The target is the ribonuclease P protein component from Gammaproteobacteria.

Target sequence: MPCAYTRQKRLTKTGEFNRVFLARNRIQDRLFSLVYAISDQERARLGLAIAKKNLRRAVDRNRVKRLTRESFRQSWGDLPALDIVVLAKKEVRLASNKQIFQSLESFWQKLMGK

Starting nanobody (VHH) binder, numbered sequentially along the chain: QVQLQESGGGLVQPGGSLRLSCAASGFTISSYDMNWVRQAPGEGREWVSSIDSKGGSTYYADSVKGRFTIARDNVKNTLYLLMDSLKSDDTAVYYCARISRPDGGPPDYTISWGQGTQVTVSS

Computed backbone of the complex, before any changes:
Amino acid sequence: MPCAYTRQKRLTKTGEFNRVFLARNRIQDRLFSLVYAISDQERARLGLAIAKKNLRRAVDRNRVKRLTRESFRQSWGDLPALDIVVLAKKEVRLASNKQIFQSLESFWQKLMGK
Amino acid sequence: QVQLQESGGGLVQPGGSLRLSCAASGFTISSYDMNWVRQAPGEGREWVSSIDSKGGSTYYADSVKGRFTIARDNVKNTLYLLMDSLKSDDTAVYYCARISRPDGGPPDYTISWGQGTQVTVSS
Repeated sequence: MPCAYTRQKRLTKTGEFNRVFLARNRIQDRLFSLVYAISDQERARLGLAIAKKNLRRAVDRNRVKRLTRESFRQSWGDLPALDIVVLAKKEVRLASNKQIFQSLESFWQKLMGK
Repeated sequence: QVQLQESGGGLVQPGGSLRLSCAASGFTISSYDMNWVRQAPGEGREWVSSIDSKGGSTYYADSVKGRFTIARDNVKNTLYLLMDSLKSDDTAVYYCARISRPDGGPPDYTISWGQGTQVTVSS
């Protein structure tokens, strides 16, 4: 099963983030902006840009990080080989977990070409 | 009125060395992630190297690791790329680029580019 064993691939280095930003591919909605680039690896990788200015409380940032990682993990096996950076907007603070998952699922579908 | 102006390109033999400069005006170079990107004839742009705003950590594409060094001079407000052991595959127009990280503002990113400097590695 594509998702039976998942080890999320993460972008962690500044250079990896900058390469993705410099590619200038972007999709967005009310809660998030995603930037992406073709990965030099076989599978998708995820980076998170959850700024303190948008979410001042650590509990809010940690919630959004956890939900984003879980949503990515569930879709990872079906995603094309892209490096993806997820940026949270201020509006995500008041969004329910369901709204966050629905938004992220819509993004994964777009990146899959659906 | 952010401006980036590259210089120091030229013709060099394989195995040679070159130092590119990027003079910045309208902003403080140490406050931003600074980057070198290159574009070979008929190819898309390829990220080469970054130096971050915090701590000055440096990052390199695998194709240039061990041969290129990114550096900045905060007094002169100038970014450098020191290129050693040049190969024909390094022939490209080299651009410096400033990237603003999304830090709590709107989701728009601003990337500022220079006009580029030509590097040609040929015997």

All structures and binding effects here are computed predictions, not experimental measurements.

## Ile111 to Thr

The binder's Ile111, in the CDR3 loop, rests against the target's Leu22 and Arg24. What happens when a smaller, more polar threonine takes its place?

Result: The variant ranks worse than the start, which remains the running best. It has no reliably modelled pose, but threonine probably offers Leu22 too little hydrophobic surface.

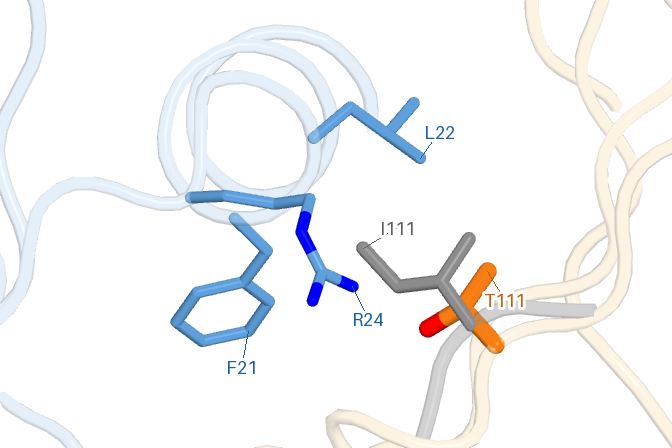
Ile111 to Thr, with the old side chain gray, the new one orange and the target's Phe21, Leu22 and Arg24 blue. Each close-up shows one of several predicted models, with close polar atoms joined by dashes; the text follows the consensus of the predictions, so the two can differ.

## Asn35 to Ser

Asn35, in CDR1, hydrogen bonds to the target's Asn18 and touches its Leu22. Can serine, also polar, do the same job?

Result: The replacement is predicted to impair binding greatly and is dropped. The bound arrangement is uncertain; serine may be too short to reach both partners.

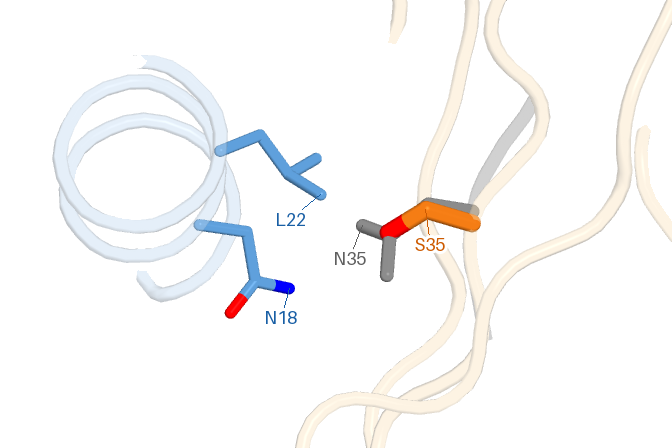
Asn35 to Ser beside the target's Asn18 and Leu22.

## Ile111 to Tyr

Return to the binder's Ile111, against the target's Leu22 and Arg24. How does a large aromatic tyrosine fare there?

Result: It ranks far worse than the running best, and isoleucine stays. No dependable pose emerges. Since threonine also loses ground, the site seems to need a particular size and shape.

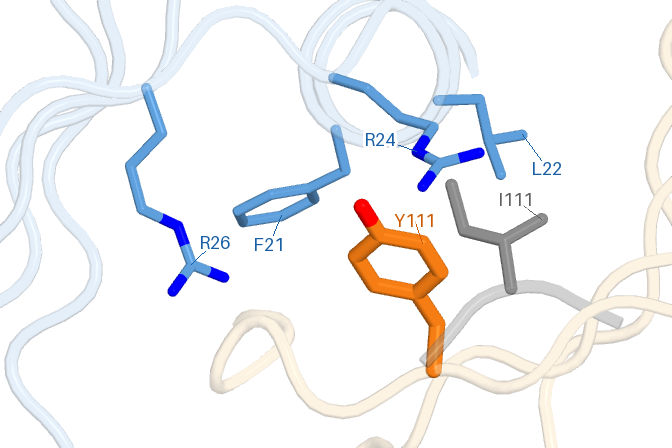
Ile111 to Tyr among the target's Phe21, Leu22, Arg24 and Arg26.

## Ser50 to Asp

Ser50, in CDR2, forms a hydrogen bond with the target's Asn18. Would aspartate, a charged hydrogen bond acceptor, suit that partner?

Result: This is computed to be strongly unfavorable, so serine is kept. The new contacts cannot be assigned, though stripping water from a carboxylate inside an interface is likely to be costly.

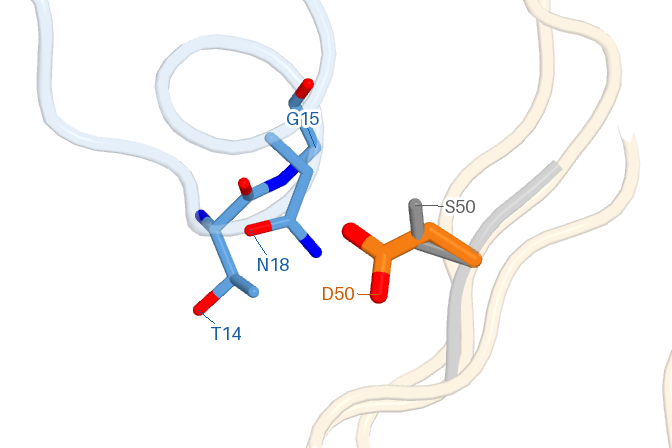
Ser50 to Asp, superimposed on the earlier pose, with the target's Thr14, Gly15 and Asn18.

## Ile111 to Pro

Proline is nonpolar, like the binder's Ile111. Can it take over the contacts with the target's Leu22 and Arg24?

Result: Predicted affinity is much lower, and the start still leads. The variant cannot be placed with confidence. Proline may distort the backbone, and none of these replacements for isoleucine reproduces its shape.

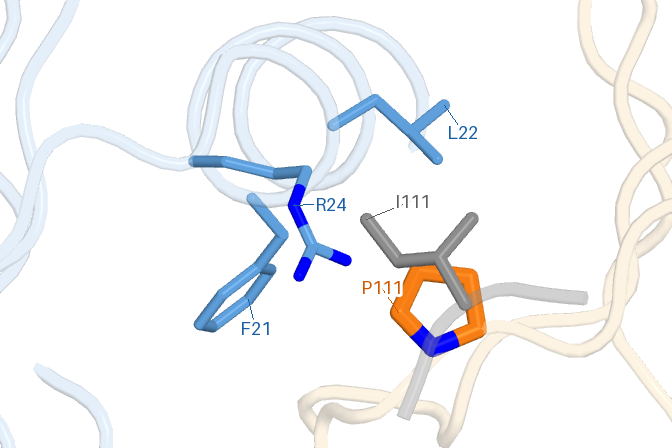
Ile111 to Pro near the target's Phe21, Leu22 and Arg24.

## Ser50 to Lys

What if the binder's Ser50, hydrogen bonded to the target's Asn18, becomes a long, positively charged lysine?

Result: The variant ranks far worse and is set aside, without a trustworthy pose. With both charges disfavored, the position probably calls for something small and neutral.

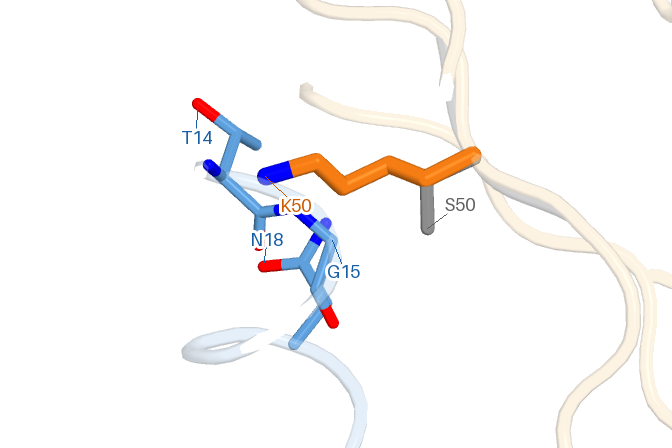
Ser50 to Lys, superimposed on the earlier pose, with the target's Thr14, Gly15 and Asn18.

## Asp103 to Asn

Asp103, in CDR3, makes no consistent contact with the target. Does it matter if asparagine removes its charge while keeping its shape?

Result: Predicted binding is essentially unchanged, and the running best keeps aspartate. Asparagine finds no lasting partner either, which may be why the charge counts for little.

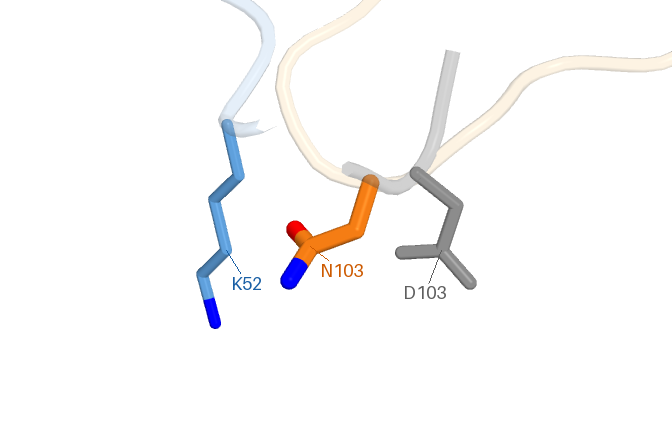
Asp103 to Asn, with the old binder superimposed on the new pose and the target's Lys52 drawn.

## Arg101 to Met

Arg101, also in CDR3, only grazes the target's Thr14. What follows from replacing it with methionine, flexible too but uncharged?

Result: The replacement is predicted to improve binding greatly, and this variant becomes the running best. Met101 lies against the target's Phe21, while the binder's Pro106 takes over from Tyr109 in contacting the target's Leu87. The likely benefit is that a charge with little to do gives way to a nonpolar chain suited to an aromatic ring.

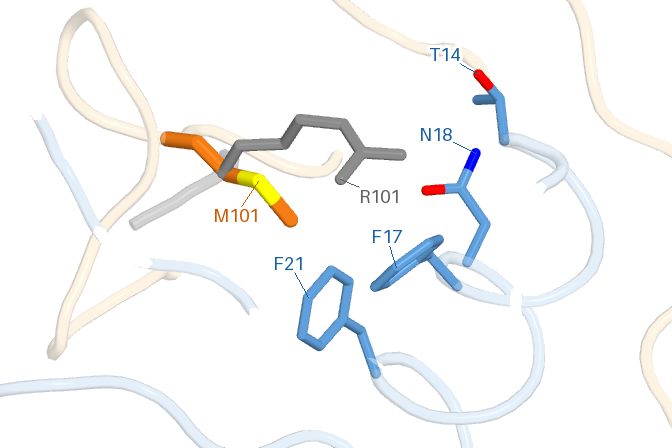
Arg101 to Met with the target's Thr14, Phe17, Asn18 and Phe21.

## Asn35 to Ser, alongside Met101

In the new running best, Asn35 hydrogen bonds to the target's Asn18 and presses against both that residue and Leu22. How does serine do in this setting?

Result: It ranks worse, so asparagine stays. Ser35 scarcely reaches either target residue and makes no hydrogen bond, and the binder's Pro106 leaves the target's Leu87. This supports the inference that length matters here as well as polarity.

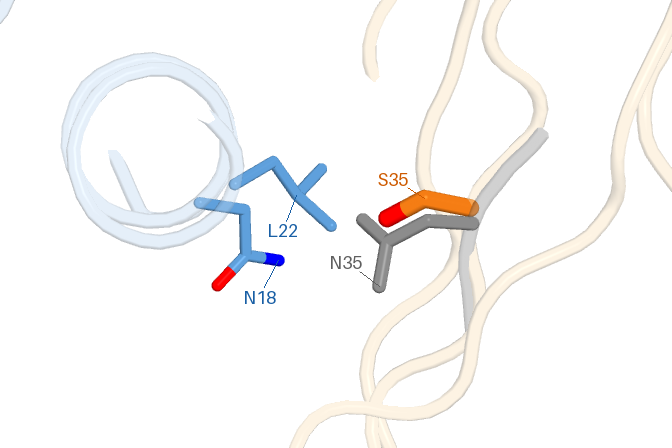
Asn35 to Ser next to the target's Asn18 and Leu22.

## Pro102 to Glu

Pro102, in CDR3, just brushes the target's Lys53. What does a negatively charged glutamate do so near a lysine?

Result: The ranking is about level, and the replacement is not carried forward. Glu102 also just brushes Lys53, forming no salt bridge. The backbone of the binder's Met101 gains a hydrogen bond to that lysine while Pro106 loses the target's Leu87, changes that may offset each other.

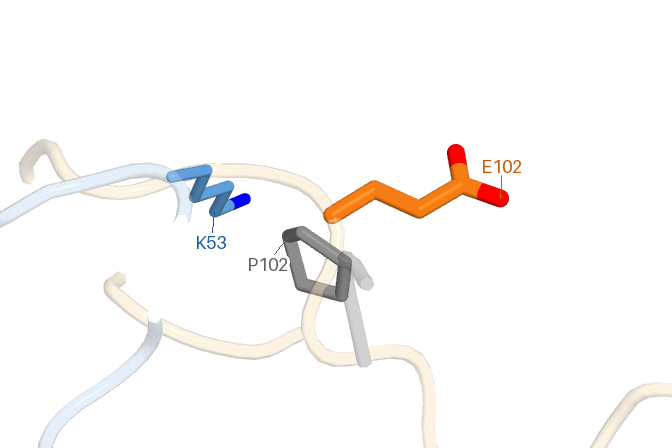
Pro102 to Glu beside the target's Lys53.

## Pro107 to Val

Pro107, in CDR3, touches the target's Lys89, and its backbone hydrogen bonds to the target's Arg26. What comes of trading its ring for a branched valine?

Result: Predicted affinity is higher, and Val107 joins Met101 in the running best. Valine keeps both interactions and adds the target's Leu87, a hydrophobic pairing that plausibly explains the gain. Elsewhere, the binder's Tyr109 settles against Arg26, and its Val37 loses touch with the target's Leu22.

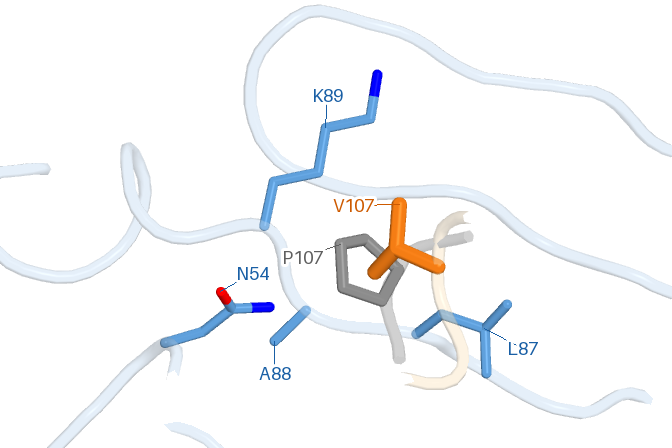
Pro107 to Val with the target's Asn54, Leu87, Ala88 and Lys89.

## Ile99 to His

Ile99, in CDR3, nestles among the target's Asn18, Phe21 and Leu22. Does histidine's ring belong next to that phenylalanine?

Result: Histidine is computed to be highly unfavorable and is not kept. With no reliable pose, one can only infer that a flat, polar ring fits this largely hydrophobic spot poorly.

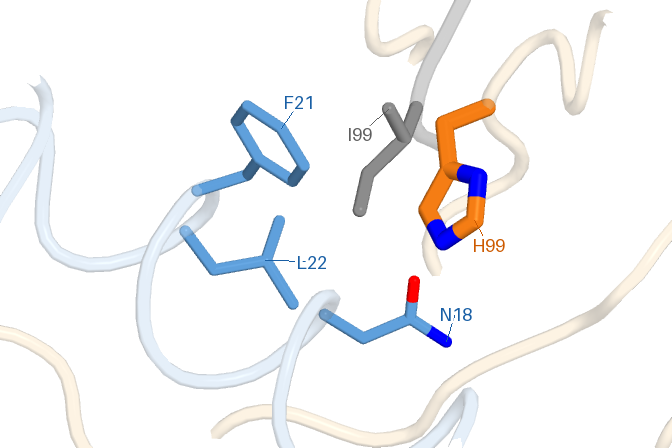
Ile99 to His among the target's Asn18, Phe21 and Leu22.

## Asp52 to Tyr

Asp52, in CDR2, sits against the target's Thr14. What is the effect of offering that threonine the broader face of tyrosine?

Result: The variant ranks far below the running best, which stands. Tyr52 still touches Thr14, but the binder's Asp33 loses its hydrogen bond to the target's Asn18. The binder's Trp47 and Tyr59 also lose the target's Gly15 and Lys13, respectively. The extra bulk probably pushes these neighbors out of place.

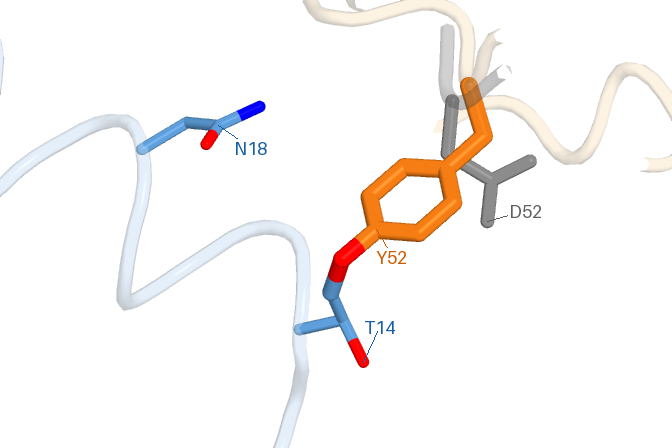
Asp52 to Tyr near the target's Thr14 and Asn18.

## Tyr59 to Val

Tyr59, in CDR2, spans the target's Lys13, Thr14 and Gly15. Would a compact valine serve along this loop?

Result: Binding is predicted to be severely impaired, so tyrosine remains. Val59 retains Lys13 and Gly15 but misses Thr14, suggesting that it takes a broad ring to cover the whole stretch.

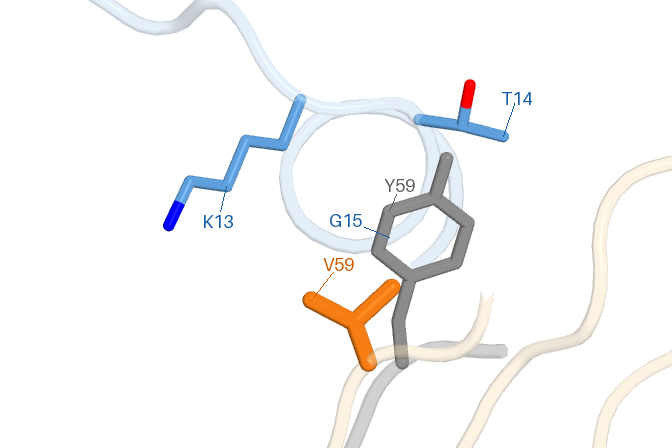
Tyr59 to Val against the target's Lys13, Thr14 and Gly15.

## Tyr109 to Met

Tyr109, in CDR3, contacts the target's Phe21, Arg26 and Val35 and hydrogen bonds to the backbone of Phe21. How does a second methionine near Phe21 fare?

Result: It ranks far worse and is discarded. Met109 touches only Phe21, without the hydrogen bond, and the binder's Val107 loses the target's Leu87. Hydrophobicity alone apparently cannot replace tyrosine's ring and hydroxyl.

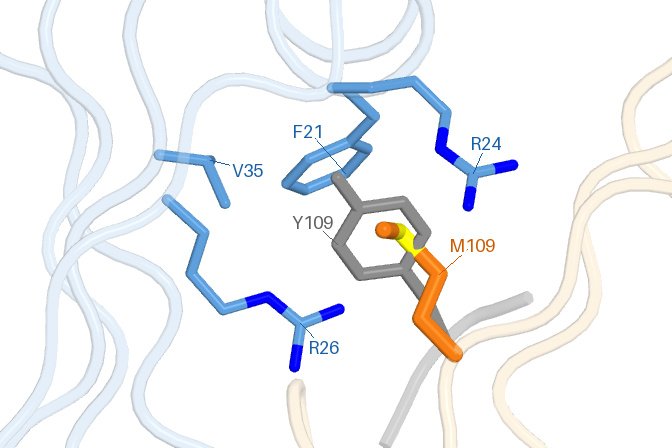
Tyr109 to Met with the target's Phe21, Arg24, Arg26 and Val35.

## Tyr109 to Lys

Lysine has a long carbon chain and a tip that donates hydrogen bonds. Can it stand in for the binder's Tyr109 against the target's Phe21, Arg26 and Val35?

Result: Predicted affinity is far lower, and tyrosine is retained. The modelled complex is too uncertain to read. Like methionine, lysine lacks the ring, and its charge may also be repelled by Arg26.

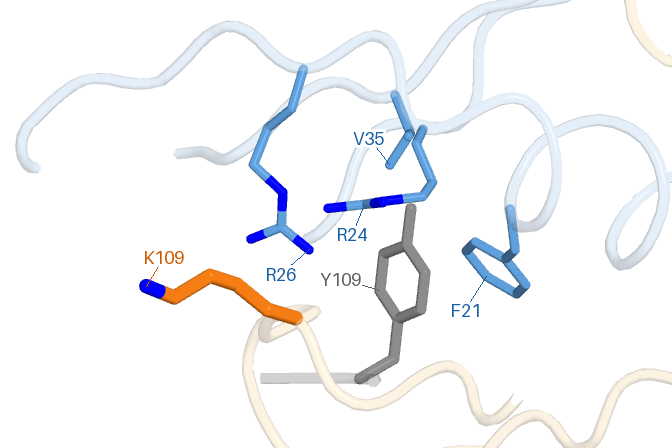
Tyr109 to Lys, superimposed on the earlier pose, with the target's Phe21, Arg24, Arg26 and Val35.

## Val107 to Ala

The binder's Val107 contacts the target's Leu87 and Lys89 and holds a backbone hydrogen bond to its Arg26. What happens when the side chain is trimmed to alanine?

Result: The change is computed to be unfavorable, so valine stays. Ala107 keeps only the backbone bond, and the binder's Tyr109 slips off Arg26. Neither alanine nor proline reaches Leu87 from here, which points to that contact as valine's advantage.

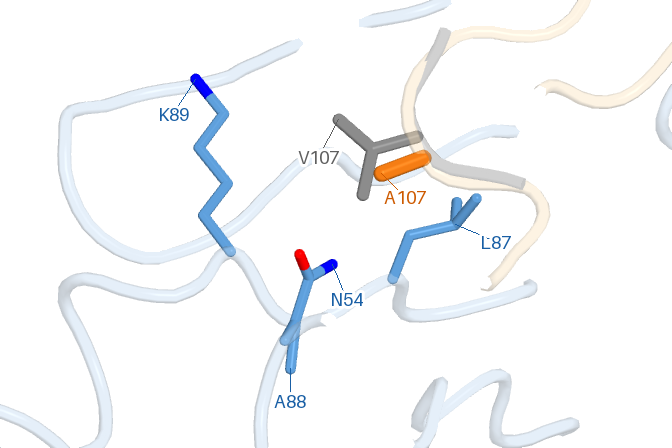
Val107 to Ala with the target's Asn54, Leu87, Ala88 and Lys89.

## Asp103 to Gly

The binder's Asp103 now makes glancing contact with the target's Lys53. What if glycine removes the side chain altogether?

Result: The variant ranks worse and is not adopted. Gly103 still only skims Lys53, but other contacts shift. The binder's Asp108 gains a salt bridge to the target's Arg26 and a hydrogen bond to its Ser33, and the binder's Val37 regains the target's Leu22. Meanwhile, the binder's Asp33 loses its bond to the target's Asn18, and Pro106 leaves the target's Ala49 and Leu87. Since asparagine is tolerated earlier, added loop flexibility seems a likelier cause than lost charge.

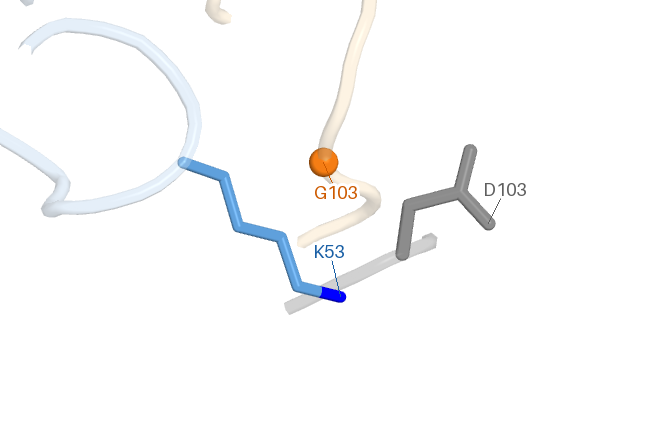
Asp103 to Gly beside the target's Lys53.

## Gly105 to Asp

Gly105, in CDR3, hardly touches the target's Ala51. How does the design respond to an acidic side chain where there is none?

Result: Aspartate is predicted to improve binding, giving a new running best. Asp105 rests against the target's Ala51 and Lys53, forms a salt bridge with that lysine and hydrogen bonds to the adjacent Asn54. Unlike glutamate at position 102, this acid appears well placed to pair with the positive charge.

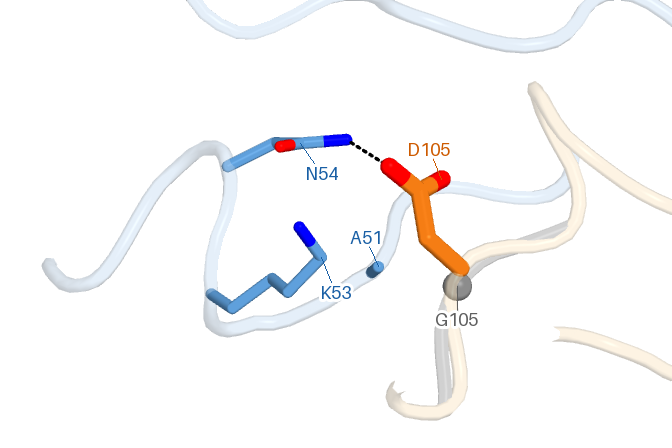
Gly105 to Asp with the target's Ala51, Lys53 and Asn54.

## What the predictions favor

The best design overall carries Arg101 to Met, Pro107 to Val and Gly105 to Asp. It ranks far better than the start, and its interface is modelled with confidence.

Final sequence: QVQLQESGGGLVQPGGSLRLSCAASGFTISSYDMNWVRQAPGEGREWVSSIDSKGGSTYYADSVKGRFTIARDNVKNTLYLLMDSLKSDDTAVYYCARISMPDGDPVDYTISWGQGTQVTVSS

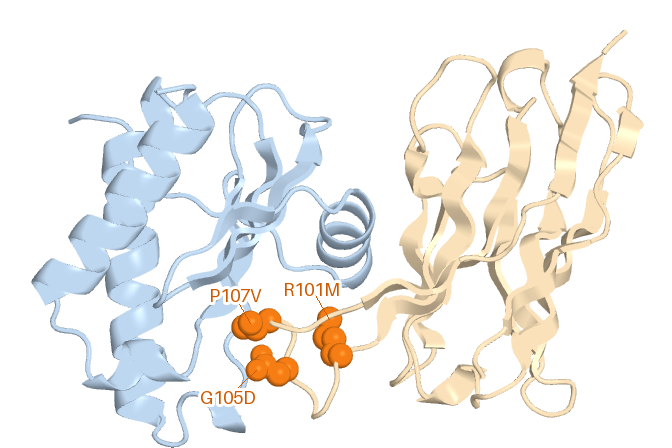
The whole final complex, with the target pale blue, the binder pale orange and its changed side chains, Met101, Asp105 and Val107, as orange spheres.

The predictions favor a binder that covers the target's Phe21 and Leu22 with well-fitted nonpolar side chains: isoleucine at 99 and 111, and methionine at 101. Tyrosine is preferred at 109, where it combines packing with a hydrogen bond, and at 59, where it spans the target's Lys13 to Gly15. The binder's Val107, with Pro106, extends the hydrophobic surface to the target's Leu87. The framework's Trp47 and Trp113 also make contact, though no variant tests them.

Polar groups are favored where they reach a partner, as the binder's Asn35 does with the target's Asn18, and its Asp105 with the target's Lys53 and Asn54. Merely being near an opposite charge brings no computed gain.

On the binder, the predictions argue against charge at 50, a bulky ring at 52 and histidine at 99. They also disfavor shortening 35 or 107, giving up either tyrosine ring, reshaping 111 and placing glycine at 103.